# Tuning a nanobody against a DUF5659 protein

The target is a DUF5659 domain-containing protein from the Microgenomates group. The site spans strands, helices and loops, mixing hydrophobic side chains with polar and positively charged ones. Every structure and binding outcome here is a computed prediction, and none comes from an experiment.

Target sequence: MKMQDEYFKTSDICLAAFLLTKGINFVGINKDSSKRATFLFTRNNECQSLVDDFSQMQASVEPLSFHNAMKRLKQLLYLNG

Starting nanobody: QVQLQESGGGLVQAGGSLRLSCAASGRTSSVFLAGWFRQAPGKEREFVAAVFLSIGNTYNADSVKGRFTISRDNAKNTVSLQMNSLKPEDTAVYYCAAVSFRPGSGDILTYWGQGTQVTVSS

Here is the predicted structure of the unmutated complex.
Amino acid sequence: MKMQDEYFKTSDICLAAFLLTKGINFVGINKDSSKRATFLFTRNNECQSLVDDFSQMQASVEPLSFHNAMKRLKQLLYLNG
Amino acid sequence: QVQLQESGGGLVQAGGSLRLSCAASGRTSSVFLAGWFRQAPGKEREFVAAVFLSIGNTYNADSVKGRFTISRDNAKNTVSLQMNSLKPEDTAVYYCAAVSFRPGSGDILTYWGQGTQVTVSS
């Protein structure tokens, strides 16, 4: 309840990597017993604006930064060091 | 930018317990994940346990599950590892690690402590 109110949540690693490359504060990964991962970010107007841009196919990123963000989020999912 | 200092290592008999502590200082506000790794002589460094600092979720390597418990105290900027039922194979240098994102670039920065020796005698 409060965690959902305070944090923006997504299971879409592509959206998560986009938010990360745009500098939205990353809070963590919630991975429950079903192994479904949810990426958590600080919820604010900037985050919401970026999410809207992404959903409308209006987003842009620097390609290497986005690739690295994807790679890092995948590493965090598995905690393989 | 972030300094980590481990403490609590030492010599202990098999079956015993030990509590490691890691104190963080510097620019810690962007650190979102902290944990412990260990390295025995001649072996590769291996993951032990981690905690997401804001939400408190924890993860343990299979080899220590049920025996080691990671915890954090955000007010003190510390992360601790309670190690119970210690075995000789737990002998290693234990390193504290903290992870943040480089502002504005999406890169991950990992900070490491100097390490603390844990030796478990049979």

All three of the nanobody's binding loops, or CDRs, reach the site. Phe32 in CDR1 meets target Phe26 and Leu76, CDR2 lies along the strands around target Gly28, and CDR3 reaches target Leu20, Phe26 and Arg72. Each candidate mutates the current lead, initially this starting nanobody, and is compared with it.

1. What does Asn57Ser do in CDR2? Result: predicted affinity is about the same, so the starting design stays. Asn57 hydrogen-bonds to target Asn30, while the shorter serine only grazes target Ile29. That hydrogen bond appears to contribute little.

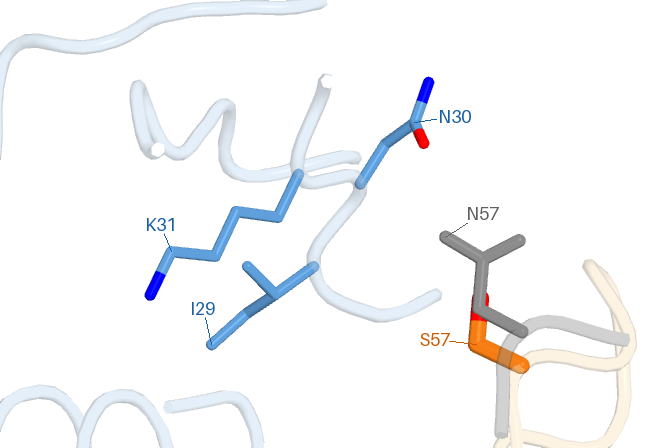
Asn57Ser, with the old side chain in gray, the new one in orange, and target Ile29, Asn30 and Lys31 in blue. These views use one predicted model apiece and draw its polar contacts as dashes; the description keeps to bonds found in a majority of the models.

2. How does Ser54Ile + Asp107Glu fare? Result: the modelled interaction is essentially unchanged, and neither mutation is kept. Ile54 rests against target Tyr7 and Val27, which serine hardly reaches. However, position 107 loses its faint contact with target Asn68, and binder Ile55 leaves target Leu40. Gains and losses may cancel.

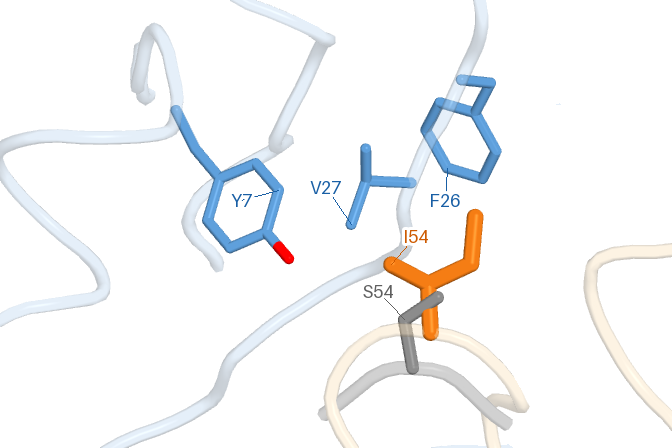
Ser54Ile beside target Tyr7, Phe26 and Val27.

3. What about Phe52Ser + Ile55Gly + Ser105Val? Result: this candidate is expected to reduce affinity sharply. In the current lead, Phe52 covers target Gly28 and Ile29, and Ile55 covers target Tyr7, Asn30 and Leu40. The candidate cannot be placed reliably. Removing two hydrophobic side chains is a plausible cause, though no mutation is isolated.

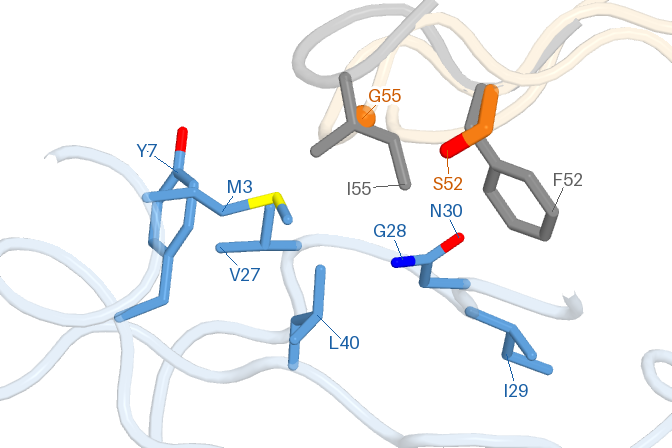
Ile55Gly and Phe52Ser laid onto the earlier design's pose, near target Tyr7, Gly28, Ile29 and Leu40.

4. What happens with Phe101Val in CDR3? Result: it is predicted to diminish binding. The Phe101 ring sits against target Leu20 and Phe26, and with valine the binding geometry becomes uncertain. Valine is also hydrophobic, so the ring's size and shape probably matter.

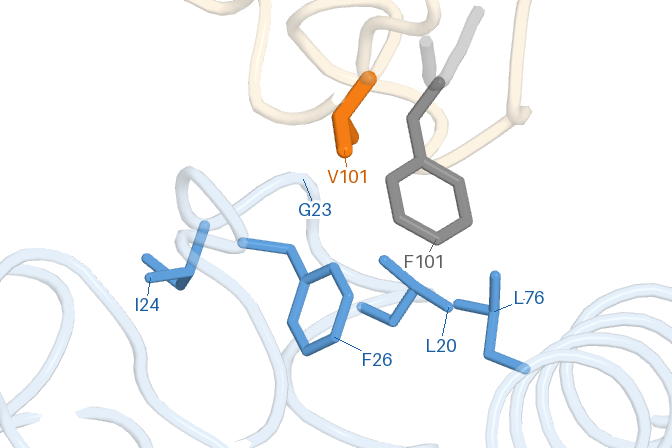
Phe101Val near target Leu20, Phe26 and Leu76.

5. How does Phe52Leu + Ile55Phe + Ser105Ile compare? Result: the modelled interaction gets weaker. No dependable arrangement emerges to show what replaces the contacts of binder Phe52 and Ile55 with the target strands. All three new residues are nonpolar, which suggests that hydrophobicity alone is not enough.

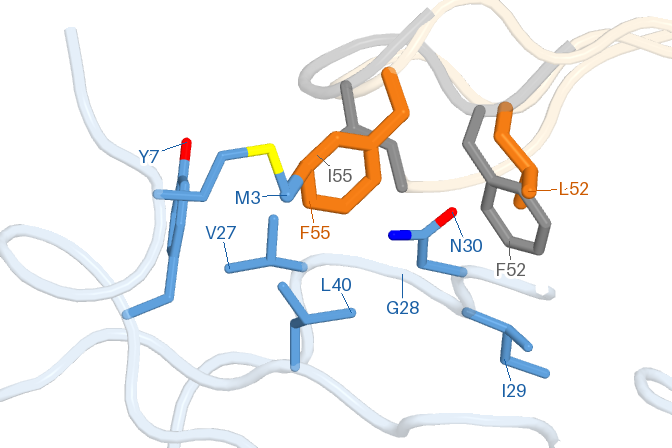
Ile55Phe and Phe52Leu with target Tyr7, Gly28, Ile29 and Leu40.

6. What does Ser54Arg do? Result: it is expected to enhance affinity, and this candidate becomes the current lead. Serine only brushes target Tyr7 and Val27, whereas arginine lies against Val27. Its long carbon stem may supply useful packing, but isoleucine also packs here in candidate 2 without a net gain, so that explanation may be incomplete.

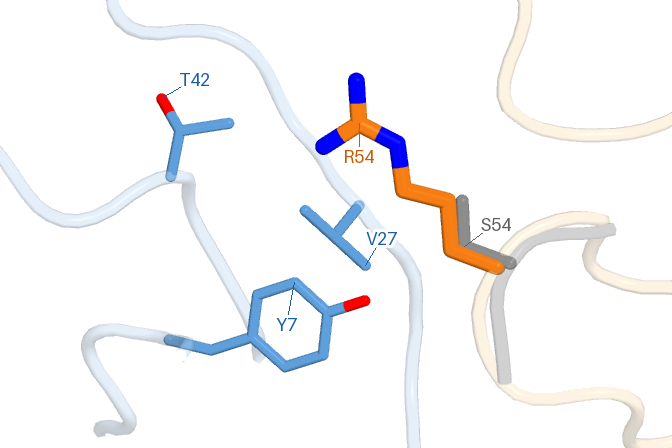
Ser54Arg beside target Tyr7, Val27 and Thr42.

7. What follows from Tyr59Phe + Ser105Arg + Gly106Tyr? Result: the trio is predicted to destabilize the complex. Tyr106 gains packing against target Ser65 and Asn68, plus a hydrogen bond to the latter. But position 59 goes from resting on target Leu79 and Asn80 to skimming Asn80, and Arg105 finds no lasting partner. The new contacts apparently fail to cover the costs.

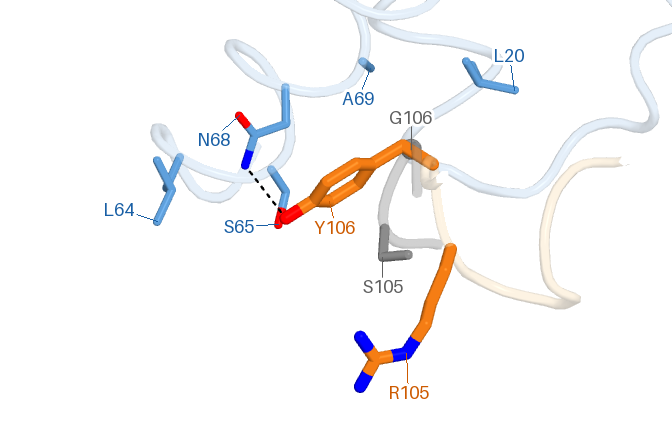
Gly106Tyr and Ser105Arg near target Ser65, Asn68 and Ala69.

8. And Phe32Gln + Phe101Tyr + Gly106Phe? Result: the modelled interaction gets much weaker. In the current lead, Phe32 and Phe101 share target Phe26 and Leu76, with Phe101 also reaching target Leu20 and Arg72. The candidate has no trustworthy placement. Added polarity at this hydrophobic patch could be responsible, as could bulk at binder position 106.

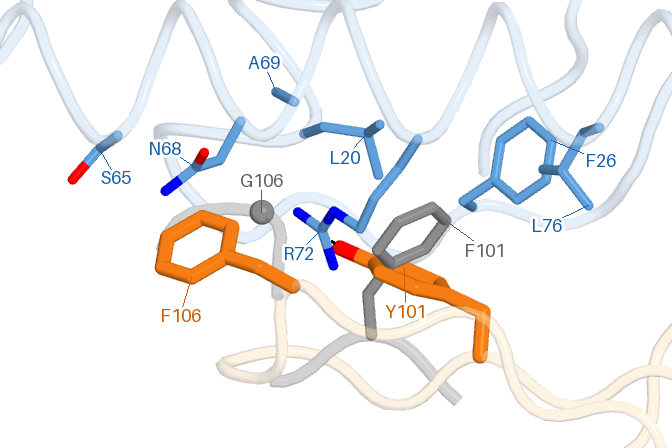
Phe101Tyr and Gly106Phe among target Leu20, Phe26, Asn68 and Arg72.

9. What is the effect of Leu33Ala + Phe101Leu + Ser105Phe? Result: it is predicted to diminish binding greatly. Binder Leu33 and Ser105 make only glancing contacts beforehand, so losing the well-packed Phe101 ring is a natural suspect. With three mutations and an unsettled structure, that remains an inference.

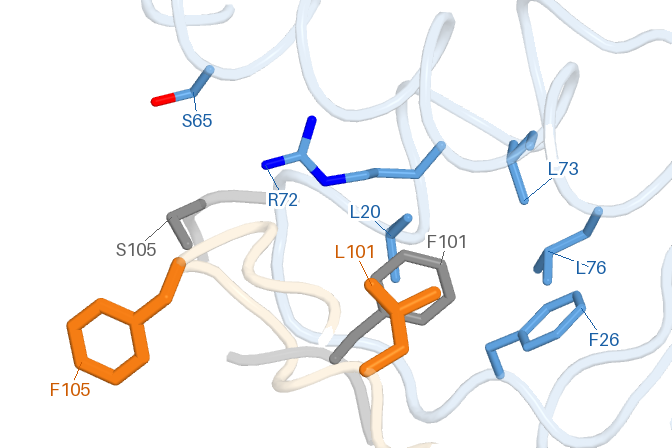
Phe101Leu and Ser105Phe with target Leu20, Phe26, Ser65 and Leu76.

10. How does Gly106Asp fare alone? Result: it is predicted to destabilize the complex severely. Gly106 lightly touches target Ser65, Asn68, Ala69 and Arg72, and the aspartate version yields no reliable structure. Despite the positive charge nearby, there may be too little room for a side chain, or the loop may need glycine's flexibility.

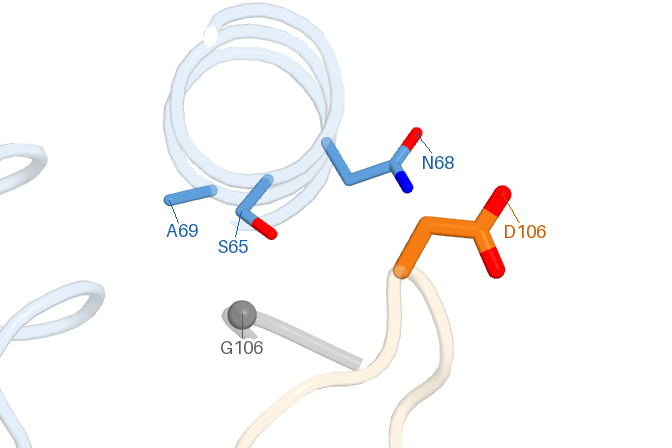
Gly106Asp laid onto the earlier design's pose, beside target Ser65, Asn68 and Ala69.

11. What does Arg54Tyr change? Result: the swap is expected to reduce affinity, so Arg54 stays. Both side chains rest on target Val27, but with tyrosine, binder Phe52 loses contact with target Ile29. The rigid ring may shift the loop in a way that flexible arginine does not.

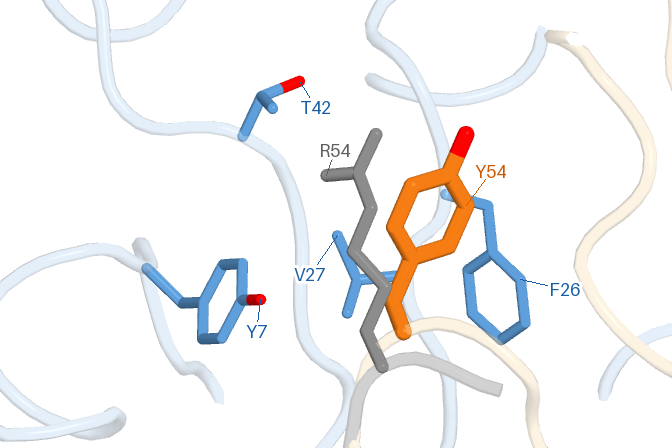
Arg54Tyr near target Tyr7, Phe26, Val27 and Thr42.

12. What about Phe52Tyr + Ile108Leu? Result: the pair is predicted to boost binding, and both join Arg54 in the current lead. Tyr52 stays on target Gly28 and trades target Ile29 for Asn80, where it packs and forms a hydrogen bond. Leu108 meets target Arg72 as isoleucine does. The added hydroxyl suits a polar partner, but neither mutation is tested alone.

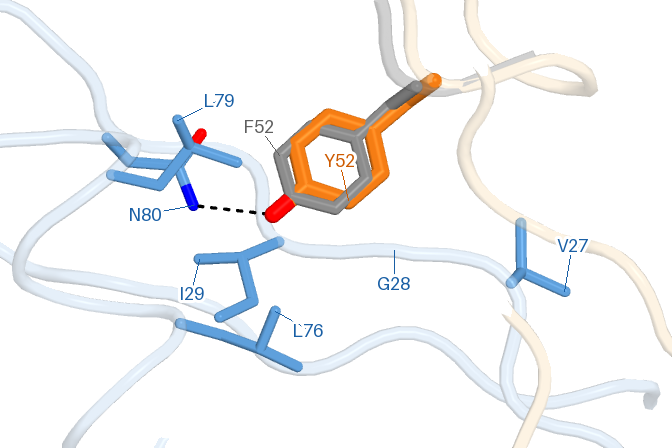
Phe52Tyr with target Gly28, Ile29 and Asn80.

13. How does Ile55Leu + Tyr59Arg + Leu108Phe compare? Result: the modelled interaction gets stronger, making this the current lead. Position 55 moves from target Met3 and Leu40 to target Tyr7, Val27, Gly28 and Leu40, while Phe108 adds target Leu76 to Arg72. Arg59 gives up tyrosine's hydrogen bond to target Asn80 and rests on target Leu79, near the like charge of target Lys31. Binder Asn57 switches its hydrogen bond from target Asn30 to the Ile29 backbone, and the backbone of binder Gly104 gains one to target Ser65. Broader hydrophobic packing may outweigh any repulsion, though the credit cannot be divided.

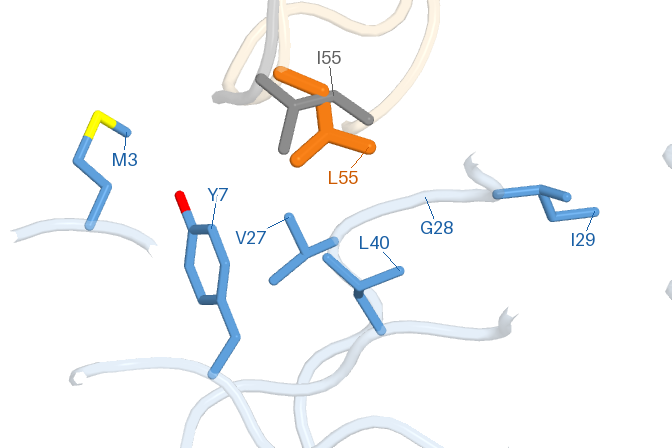
Ile55Leu among target Met3, Tyr7, Val27, Gly28 and Leu40.

14. What happens with Tyr52Arg + Leu55Lys? Result: the pair is expected to reduce affinity drastically. The candidate's position on the target is uncertain, but the residues it replaces cover target Tyr7, Val27, Gly28 and Leu40. Burying two positive charges on this largely nonpolar surface is probably costly.

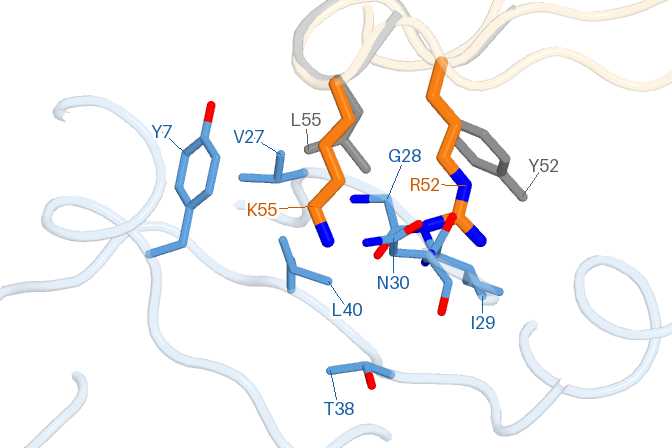
Leu55Lys and Tyr52Arg laid onto the earlier design's pose, near target Tyr7, Val27, Gly28 and Leu40.

15. What does Phe101Tyr + Gly104Asn + Gly106Arg do? Result: the modelled interaction becomes far weaker. Tyr101 keeps target Leu20 and hydrogen-bonds to its backbone, but leaves target Phe26, Arg72 and Leu76. Position 104 loses its bond to target Ser65, while Arg106 bonds to target Ser65 and Asn68. These new bonds, and some extra packing elsewhere, seem a poor exchange for the original CDR3 fit.

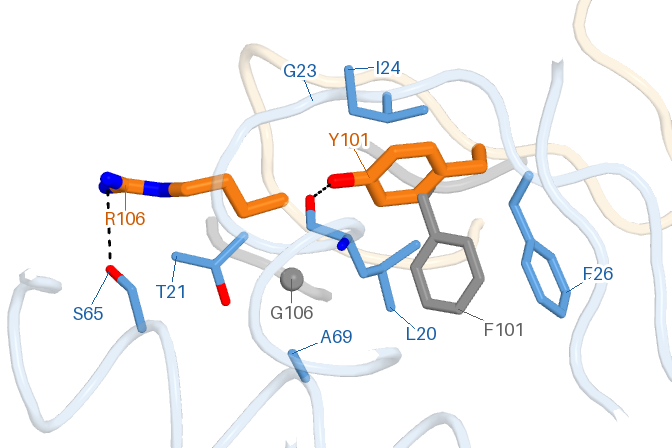
Phe101Tyr and Gly106Arg near target Leu20, Phe26 and Ser65.

16. And Arg54Val + Asn57Arg? Result: this candidate is predicted to diminish binding steeply. Val54 retains target Val27 and adds Tyr7. Arg57 trades the hydrogen bond to the target Ile29 backbone for one to the Asn80 backbone, and lies against target Lys31. Despite other added contacts, binder Phe47 loses target Leu79 and binder Leu55 loses target Leu40. Those losses, or the removal of Arg54, may explain the drop.

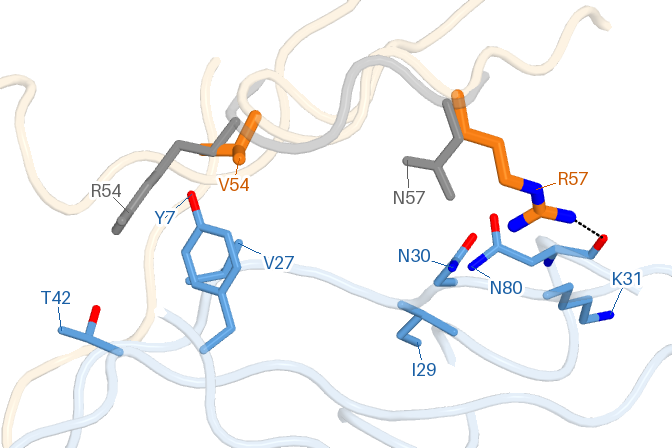
Arg54Val and Asn57Arg with target Tyr7, Val27, Lys31 and Asn80.

17. How does Ser105Asn + Phe108Val fare? Result: it is predicted to destabilize the complex substantially. Position 105 remains peripheral, while the smaller Val108 keeps target Arg72 but no longer reaches target Leu76. Binder Asp107 loses its salt bridge to target Arg72, and binder Leu55 leaves target Leu40. New hydrogen bonds from binder Tyr52 and Arg59 apparently cannot compensate.

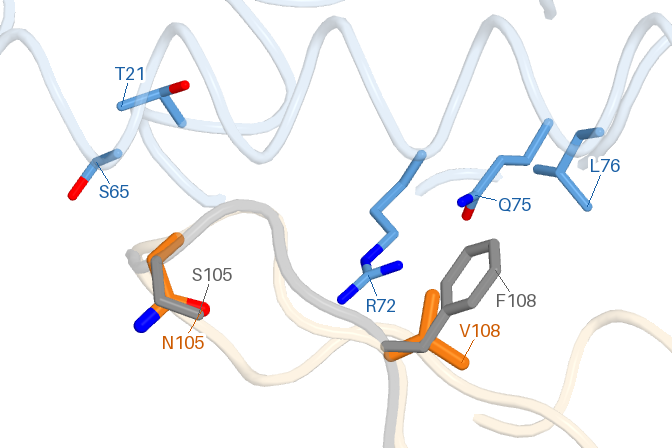
Phe108Val and Ser105Asn beside target Thr21, Ser65, Arg72 and Leu76.

18. What is the effect of Ser105Glu? Result: it is expected to reduce affinity. Serine skims target Ser65 and Asn68, whereas glutamate makes no consistent contact. Meanwhile binder Phe101 shifts away from target Phe26, Arg72 and Leu76 and onto target Asn25. A peripheral mutation thus seems able to unseat a major contact in the same loop.

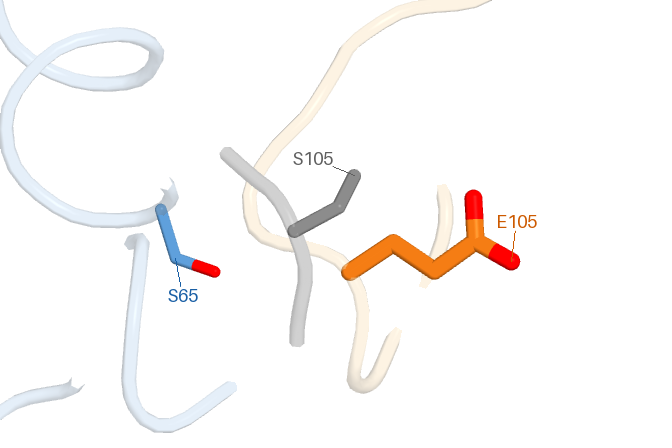
Ser105Glu beside target Ser65.

The best design overall is candidate 13, which carries Phe52Tyr + Ser54Arg + Ile55Leu + Tyr59Arg + Ile108Phe. It is predicted to bind far more strongly than the starting nanobody, and its interface is modelled with confidence.

Final nanobody: QVQLQESGGGLVQAGGSLRLSCAASGRTSSVFLAGWFRQAPGKEREFVAAVYLRLGNTRNADSVKGRFTISRDNAKNTVSLQMNSLKPEDTAVYYCAAVSFRPGSGDFLTYWGQGTQVTVSS

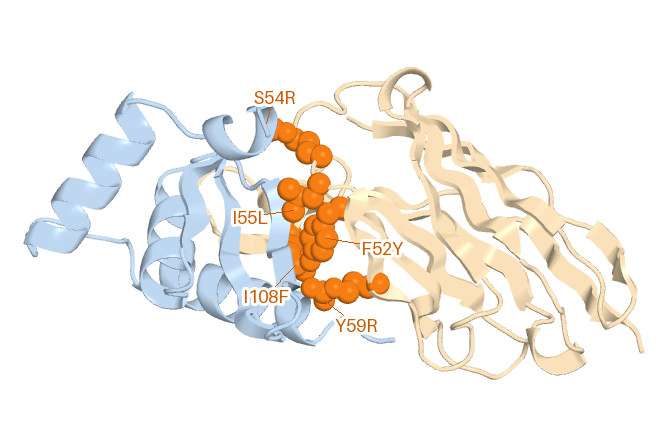
The final complex, with the target in pale blue, the binder in pale orange, and side chains that differ from the start as orange spheres.

So what does this target want? The predictions favor aromatic rings over the patch formed by target Leu20, Phe26, Arg72 and Leu76, supplied by binder Phe32, Phe101 and Phe108. Every candidate replacing Phe101 has weaker predicted binding, although only valine is tested alone. Around this core, framework Phe47 covers target Leu79 and binder Asp107 pairs with target Arg72.

On the target strands, the predictions favor an aromatic residue at binder position 52, arginine at 54 and a branched hydrophobic residue at 55. The best combination has Tyr52 and Leu55, each introduced alongside other mutations. Shrinking both or making both positive is strongly disfavored.

In CDR3, the predictions favor keeping binder Gly104, Ser105 and Gly106 small, with single mutations supporting the avoidance of acidic side chains at 105 and 106. Across the site, they argue against gaining hydrogen bonds at the expense of the hydrophobic core's packing.